Sixteen questions about a nanobody and its target

The target is the Asp23/Gls24 family envelope stress response protein from Beutenbergia cavernae.
Target sequence: MPSPASRGRLVVTERALGKVVRHVLRDAPGVATSHAPRVACDIAGDRARIDVDVAIEWPRPAVEVCQAVVDALRSRLPREAGLQPDHIELTVVDVVAPAATATRRVE
Starting nanobody, the first template, with residues numbered sequentially along the chain: QVQLQESGGGSVQAGGSLKLSCAASGRTIRLYTIGWFRQAPGQDREFVATISHRGGTNYADSVKGRFTISRDNAKNTGYLQMNSLKPEDTAVYYCAAGAGRNLLEEEDFNYWGQGTQVTVSS

Modelled complex:
């Protein structure tokens, strides 16, 4: 029986998976890039459980952004990390609004 | 959860035009890239065109200049205008929707339509 090491098997740590998840989030439309997302990953074999806290950009509806994020993780993690994300939990923890209206108040 | 339905296929003479539609239901796809792929009998499915959520487009070399992809997010619908059709364009055309950037491979797309036949007679 050939060993996994002799076939060049890729092993991805939970820390490395977290970086891949963060990269996917930065490419996702409507995710606020001004906040570092909290990412927790748990790997079991070729499967992963992923919990993410995200901030979204005003005025994007949170449901639409979250749906696109889940789909992006499901398509990209098998390709980029070799893992199936069989559980994905997103929590919206902030909404980032444009700052321009707050700085224009008349004195 | 997203259903995609193609329409507008049919038969046309070489040099003719067709406009395909891809209506999405279930959820809005305005944050998704819309893509068109095609498959001729006995061939692998091939990339035709994509349009990103911001409107950036990519085309296969074989269709560039003849095909135009567009979208109407208010109608939750994508379109493929096909001009100067050739017999080589005969295929089943598939609409797809996927999240992310630079989606050119079929594995990048989460949702697929059933396909619509386009037949171009010489």
């Amino acid at each position: 029986m050939p060993s996994p090491a002799s076939r060049g098997r890729l092993v991805v740590t939970e820390r490395a998976l977290g970086k891949v998840v963060r990269h996917v989030l930065r490419d996702a439309p409507g995710v606020a890039t001004s906040h570092a997302p909290r990412v927790a990953c748990d790997i079991a074999g070729d499967r992963a459980r992923i919990d993410v806290d995200v901030a979204i950009e005003w005025p994007r509806p949170a449901v639409e952004v979250c749906q696109a994020v889940v789909d992006a993780l499901r398509s990209r993690l098998p390709r980029e990390a070799g893992l199936q994300p069989d559980h994905i939990e997103l929590t919206v923890v902030d909404v980032v609004a444009p700052a321009a209206t707050a700085t224009r108040r008349v004195e | 959860q997203v259903q995609l339905q193609e329409s507008g296929g049919g038969s046309v003479q070489a040099g003719g035009s067709l406009k395909l539609s891809c209506a999405a239901s279930g959820r809005t796809i305005r944050l998704y890239t819309i893509g068109w792929f095609r498959q001729a009998p006995g061939q692998d499915r091939e990339f035709v065109a994509t349009i990103s959520h911001r409107g950036g487009t990519n085309y296969a070399d074989s269709v560039k200049g003849r095909f135009t992809i567009s979208r109407d997010n208010a109608k939750n619908t994508g379109y493929l205008q096909m001009n100067s059709l050739k017999p080589e364009d005969t295929a089943v055309y598939y609409c797809a929707a996927g999240a992310g950037r630079n989606l050119l491979e079929e594995e990048d797309f989460n949702y697929w339509g059933q396909g619509t036949q386009v037949t171009v007679s010489s």
The structures here, and every rise, fall or tie in rank, are computed estimates; none has been measured.

1. What happens when two CDR1 residues of the nanobody both become tyrosine, through the mutations R27Y and L31Y? The mutant ranks far lower than the template, which stays as it is. In the template, Arg27 hydrogen-bonds to the target's Gln67 and forms a salt bridge with its Asp71, while Leu31 lies against Pro29, Arg60, Glu64 and Val65. Neither new tyrosine can be placed reliably in the model, so its contacts are unknown. Tyrosine is bulkier and more polar than leucine, which may suit position 31 poorly, but the pair cannot say which mutation does the harm.

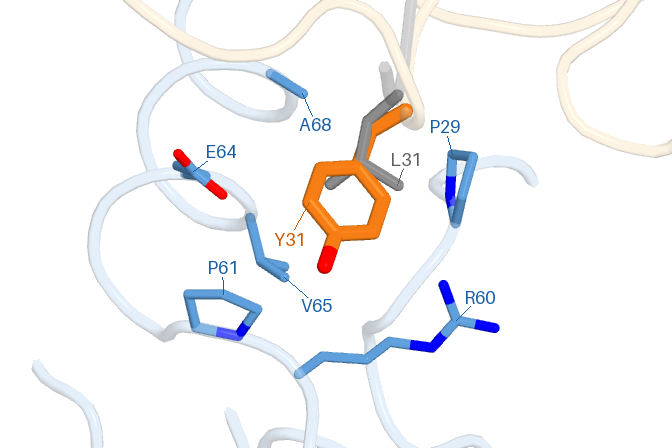
Close-up of L31Y, with the old side chain in gray, the new one in orange and target residues including Pro29, Arg60, Glu64 and Val65 in blue. Throughout, dashed lines are the polar contacts of just the one model drawn; only those that persist from model to model count as bonds in the text.

2. Now turn to CDR3, and combine A99V with D108Q: does the nanobody gain or lose? It gains. The mutant ranks higher and becomes the new template. Ala99 rests on the target's Ala68, Asp71 and Ala72; Val99 keeps the two alanines but not Asp71. Asp108 has a salt bridge with Arg79, whereas Gln108 only grazes Ser75 and Arg79. A charged contact is therefore given up, and the ranking still improves. Perhaps valine's larger apolar surface suits the alanines better, though the two mutations are not tested apart.

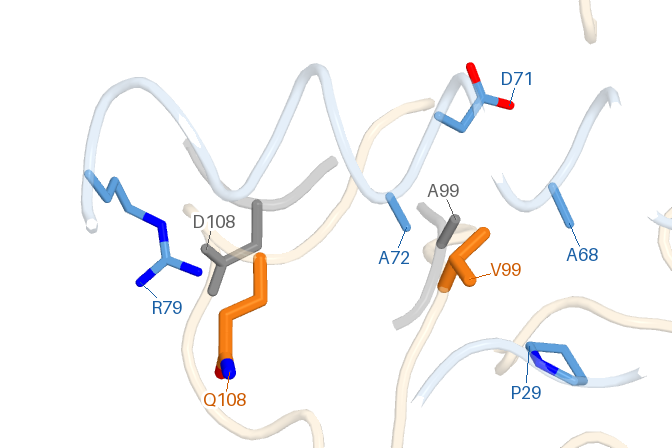
Close-up of A99V and D108Q, with target residues Ala68, Asp71, Ala72 and Arg79 among those drawn.

3. Can CDR1 do without a charge at one position and an aromatic ring at another, as in R30I with Y32M? The answer is a far lower rank, and the template is kept. There, Arg30 pairs with the target's Glu64 in a salt bridge and leans on Pro61, while Tyr32 covers Ala68 and Asp71 and hydrogen-bonds to Asp71. The model gives no trustworthy position for either replacement. Methionine has no hydroxyl to offer Asp71, which may be part of the cost, but the mutations arrive together and share the result.

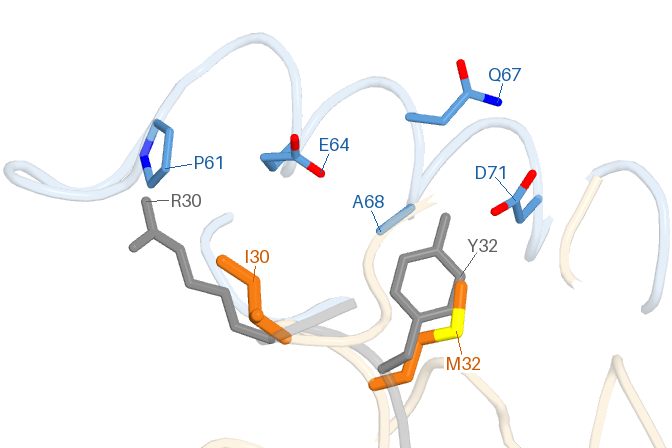
Close-up of Y32M and R30I, with target residues Pro61, Glu64, Ala68 and Asp71 among those drawn.

4. Suppose position 32 stays aromatic but grows, by Y32W, while CDR3 takes Y111N. Is that tolerated? Far from it: this mutant also falls well below the template, which remains in place. Tyr32 and Tyr111 both hydrogen-bond to the target's Asp71 and lie against it, so the pair alters two partners of one residue. Where Trp32 and Asn111 would settle is uncertain. One plausible reason is that neither replacement carries the tyrosine hydroxyl, but nothing here separates the two changes.

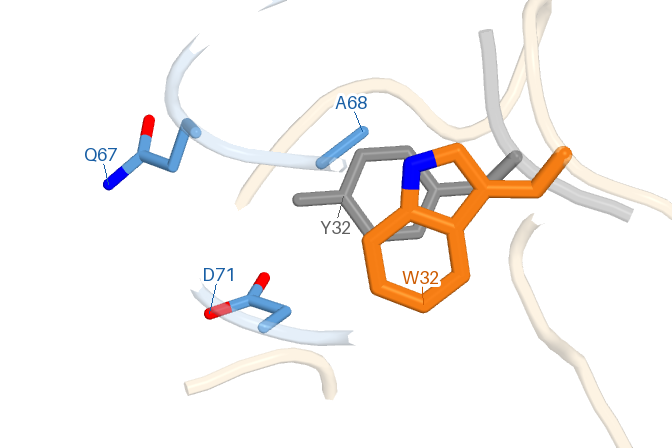
Close-up of Y32W, with target residues Gln67, Ala68 and Asp71 drawn.

5. What if Arg27 shrinks to serine, R27S, while a CDR3 glycine gains a side chain, G100N? The ranking drops by a large margin, and the template carries on unchanged. Arg27 sits against the target's Gln67 and has its salt bridge with Asp71; Ser27 holds no lasting contact at all. Gly100 lightly meets Asp27, and Asn100 lightly meets Ser75 instead. Elsewhere the nanobody's Glu105 picks up a salt bridge with Arg79, which does not rescue the design. Serine may simply be too small to cover Gln67, although G100N could also contribute.

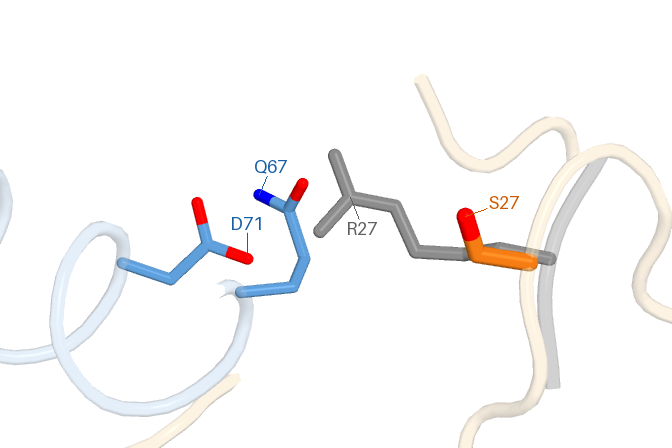
Close-up of R27S, with target residues Gln67 and Asp71 drawn.

6. Leucine and isoleucine have the same atoms in a different arrangement. Does L31I in CDR1 matter, when H53D in CDR2 comes with it? Yes, plainly: the mutant ranks lower, and the template stays. Leu31 touches the target's Pro29, Arg60, Glu64 and Val65, while Ile31 touches Arg60, Glu64 and Ala68, losing Pro29 and Val65. Asp53 keeps the contact His53 has with Pro29 and adds a salt bridge with Arg60. That extra pairing of opposite charges does not lift the whole, perhaps because isoleucine's branched shape fits less well.

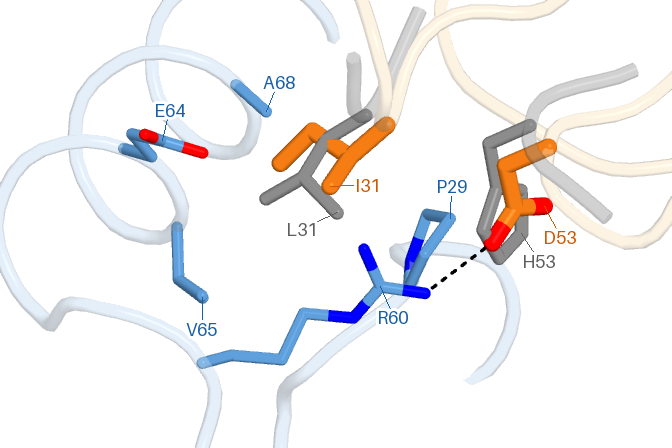
Close-up of L31I and H53D, with target residues Pro29, Arg60, Glu64, Val65 and Ala68 drawn.

7. How does CDR1 respond when a positive charge turns negative, R27E, and Tyr32 loses only its hydroxyl, Y32F? Badly, with a far lower rank and no change of template. Arg27's salt bridge is with Asp71 of the target, the same residue to which Tyr32 hydrogen-bonds. The mutant's own contacts cannot be read with confidence. Still, a glutamate near Asp71 would set two negative charges close together, a likely penalty. How much Y32F adds remains open.

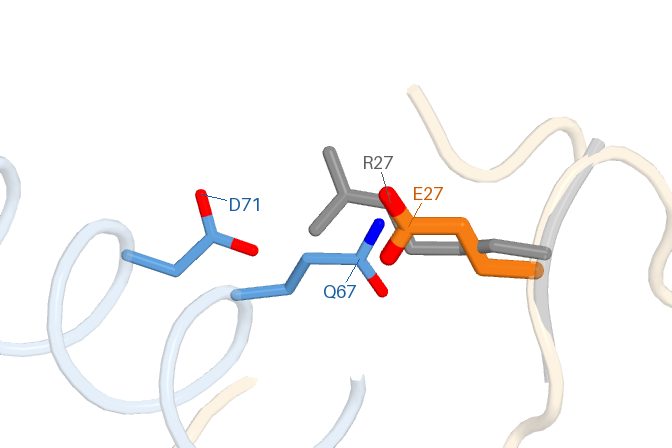
Close-up of R27E, the variant laid onto the template's pose, with target residues Gln67 and Asp71 drawn.

8. Would a milder pair in CDR1, I29L and R30S, move the ranking? Hardly: the mutant comes out about level with the template, so it is not carried forward. Residue 29 has no steady contact with the target as either isoleucine or leucine. Arg30 gives up its salt bridge with Glu64 and its contact with Pro61, and Ser30 only brushes Arg60 and Glu64. Meanwhile, Leu31 gains a contact with Ala68, and the nanobody's Glu107 forms a salt bridge with Arg79. These gains may offset the lost charge pair.

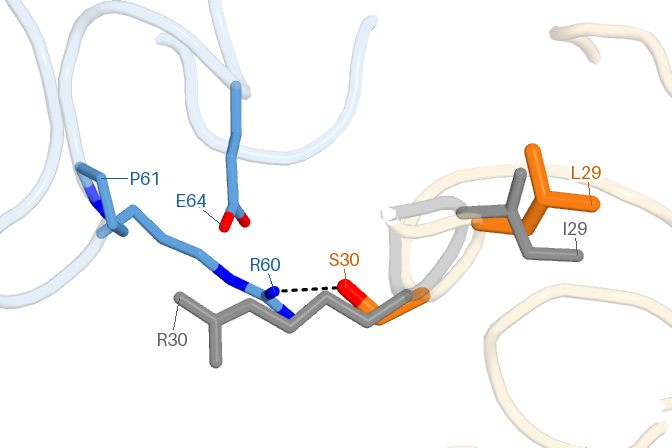
Close-up of R30S and I29L, with target residues Arg60, Pro61 and Glu64 drawn.

9. Next, put aspartate in two places, Y32D in CDR1 and N110D in CDR3. Does the target accept them? The mutant ranks far lower, leaving the template as before. Tyr32 hydrogen-bonds to the target's Asp71, and Asn110 uses its side chain to hydrogen-bond to that residue's backbone; both also lie against it. The positions of the new aspartates are not reliable in the model. The likely trouble is repulsion, since each mutation brings a negative charge towards an acidic residue.

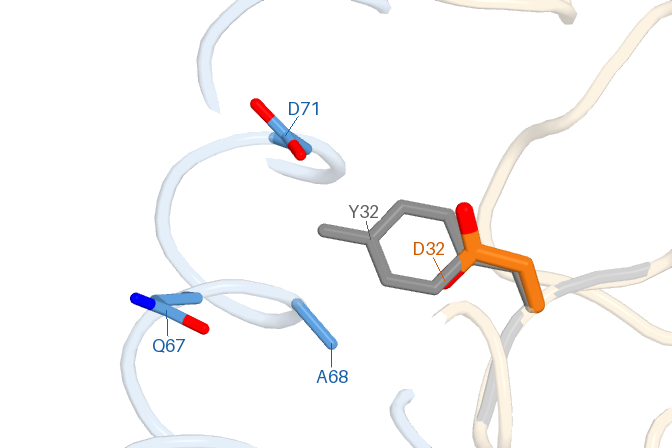
Close-up of Y32D, the variant laid onto the template's pose, with target residues Gln67, Ala68 and Asp71 drawn.

10. In CDR3, E107D shortens an acid by one carbon, and Y111P swaps a tyrosine for proline. What is the combined effect? A steep fall, so the template holds. Glu107 has only a glancing contact with the target's Arg79; Asp107 lies against Arg79 and hydrogen-bonds to it through its own backbone. Pro111, however, keeps none of Tyr111's contacts with Asp71, and Asn110 loses its hold on Asp71 too. Val99 gains a contact with Ala28. Proline has neither the ring nor the hydroxyl of tyrosine, which may explain the fall, though the pair leaves E107D unjudged.

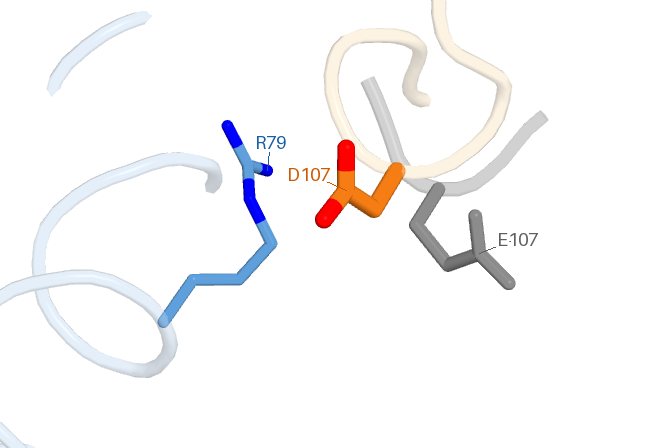
Close-up of E107D, with target residue Arg79 drawn.

11. If position 31 stays apolar but gets smaller, as L31V, and R27Y returns beside it, how does the mutant fare? It ranks far lower, and the template is retained. The contacts at stake are Arg27's with the target's Gln67 and Asp71, and Leu31's with Pro29, Arg60, Glu64 and Val65. Neither replacement has a dependable place in the model. Valine offers less surface than leucine, a possible weakness, but R27Y may account for some or all of the loss.

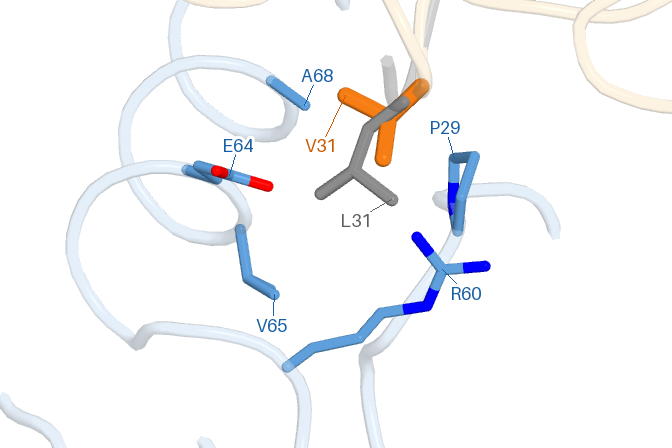
Close-up of L31V, with target residues Pro29, Arg60, Glu64, Val65 and Ala68 drawn.

12. What about removing the side chain at position 27, R27G, while giving CDR3 a long charged one, V99K? Again the drop is large and the template survives. Val99 rests on the target's Ala68 and Ala72, and Arg27 engages Gln67 and Asp71. No contacts can be assigned reliably to Gly27 or Lys99. A charged lysine is a poor match for two small apolar alanines, which is a reasonable suspicion rather than a proof, because R27G is present as well.

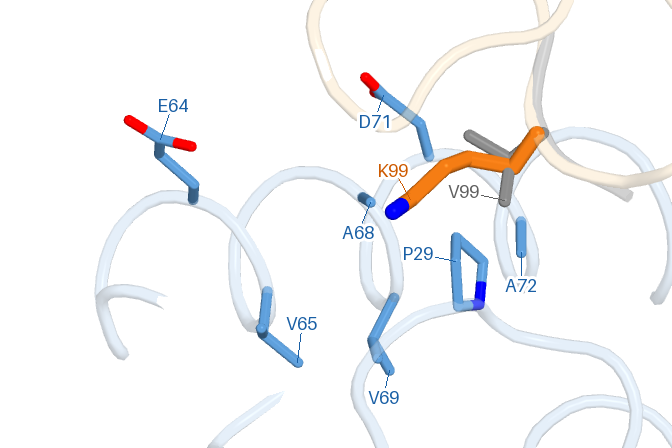
Close-up of V99K, the variant laid onto the template's pose, with target residues including Ala68, Asp71 and Ala72 drawn.

13. Try E107D once more, this time with R101L, also in CDR3. Does the new partner change the answer? This mutant ranks higher, and it becomes the template. Asp107 now lies against the target's Arg79 and forms a salt bridge with it, where Glu107 makes only slight contact. Arg101 has a light touch on Asp27, and Leu101 has no steady contact. The pairing of opposite charges at Arg79 probably helps, but the share owed to R101L is unknown.

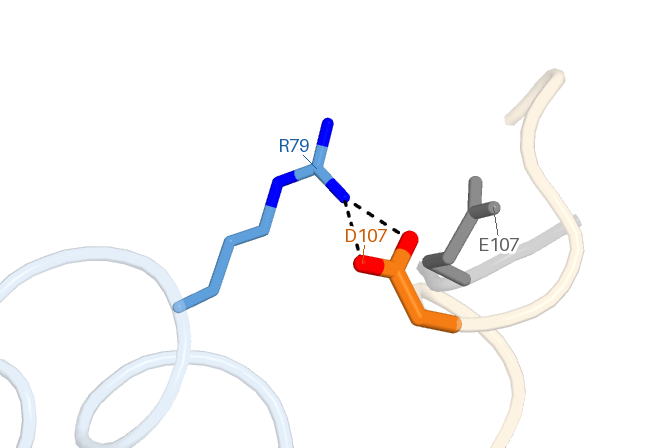
Close-up of E107D, with target residue Arg79 drawn.

14. Can position 27 be apolar, as R27V, when S52D in CDR2 accompanies it? It can: the rank rises, and the mutant is the new template. Val27 still lies against the target's Gln67 but gives up the salt bridge Arg27 has with Asp71. Residue 52 makes no steady contact before or after. On paper the interface loses a contact and gains none at these positions, so the contacts do not explain the improvement.

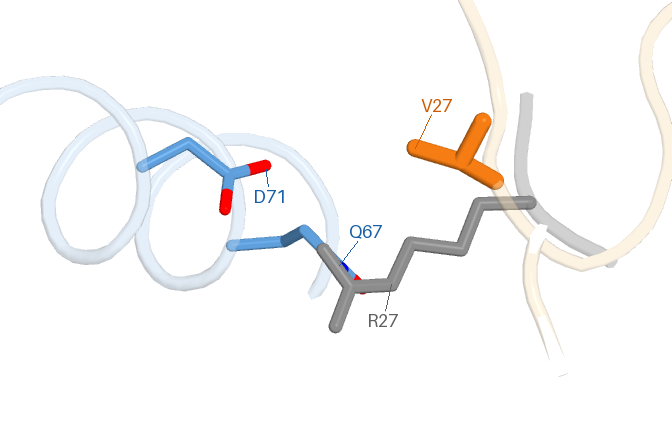
Close-up of R27V, with target residues Gln67 and Asp71 drawn.

15. How much do two neighbouring CDR1 side chains matter if both are stripped away, by R30G and L31G? A great deal, it seems, for the mutant ranks far lower and the template stands. Arg30's salt bridge with the target's Glu64 disappears. Leu31 touches Pro29, Arg60, Glu64, Val65 and Ala68, while Gly31 merely skims the first two. Thr28 gains a hydrogen bond to Glu64, which is not enough. Glycine has no side chain with which to cover this surface, the probable reason for the loss.

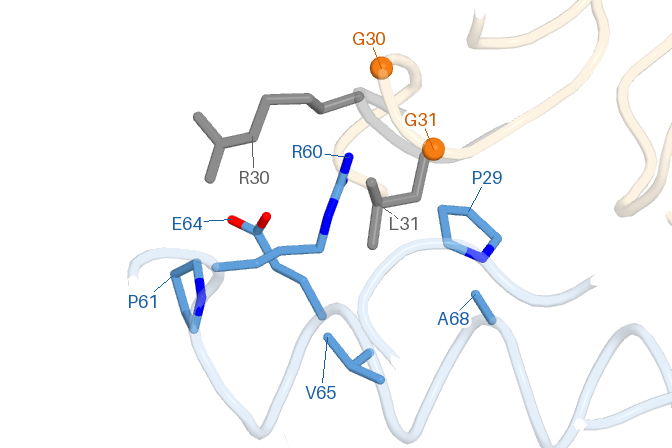
Close-up of L31G and R30G, with target residues Pro29, Arg60, Glu64, Val65 and Ala68 among those drawn.

16. Last, enlarge position 27 with V27F and charge position 31 with L31E. Is either welcome? Not as a pair: the rank falls far below the template, which is kept. Phe27 loses the contact Val27 has with the target's Gln67. Glu31 stays against Pro29, Glu64 and Ala68 and gains a salt bridge with Arg60, but it no longer reaches Val65 and sits near the like charge of Glu64. That repulsion may outweigh the new salt bridge, with V27F a possible second cause.

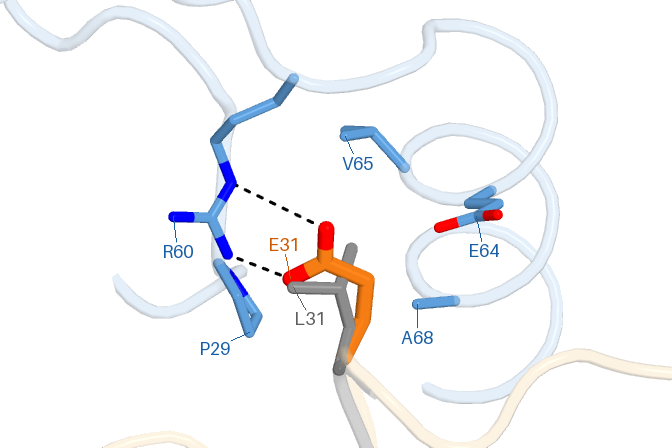
Close-up of L31E, with target residues Pro29, Arg60, Glu64, Val65 and Ala68 drawn.

The best design overall is therefore the template formed by R27V and S52D, which also carries A99V, D108Q, R101L and E107D. It ranks far higher than the starting nanobody, and its interface is predicted with confidence.
Final nanobody: QVQLQESGGGSVQAGGSLKLSCAASGVTIRLYTIGWFRQAPGQDREFVATIDHRGGTNYADSVKGRFTISRDNAKNTGYLQMNSLKPEDTAVYYCAAGVGLNLLEEDQFNYWGQGTQVTVSS

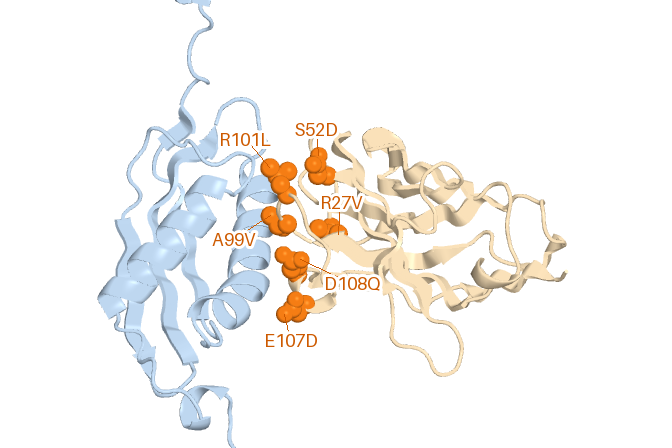
The whole final complex, with the target in pale blue, the nanobody in pale orange and the side chains that differ from the start as orange spheres.

What does this target want from a binder? The predictions favor an apolar leucine at position 31, set against Pro29, Arg60, Glu64, Val65 and Ala68. Tyrosine, isoleucine, valine, glycine and glutamate all rank lower there, though always with a second mutation. They also favor keeping Tyr32, which meets Ala68 and Asp71: tryptophan, methionine, phenylalanine and aspartate each appear only in mutants that fall far.

In CDR3, Asn110 and Tyr111 hold Asp71 through polar contacts, and the pairs that alter them do badly. Position 99 seems to want a small apolar residue such as valine beside Ala68 and Ala72, and a lysine there looks risky. An acid at position 107 can pair with Arg79; aspartate does so in the final design, but its value depends on the company it keeps, since it also appears in a mutant that loses Tyr111. Gln108 lies against Arg79 as well, with its own contribution unproven.

Position 27 is subtler. Arginine works and valine works, both touching Gln67, while tyrosine, serine, glutamate, glycine and phenylalanine appear only in losing pairs. Arg30 forms a salt bridge with Glu64, yet serine ranks about level in its one pair, so that charge may be dispensable. In CDR2, His53 touches Pro29, and replacing it with aspartate brings no evident benefit.

The predictions advise against adding negative charge near Asp71 or Glu64, and against stripping side chains from the CDR1 surface. They also advise against counting salt bridges as a score: two of the gains here come with one given up.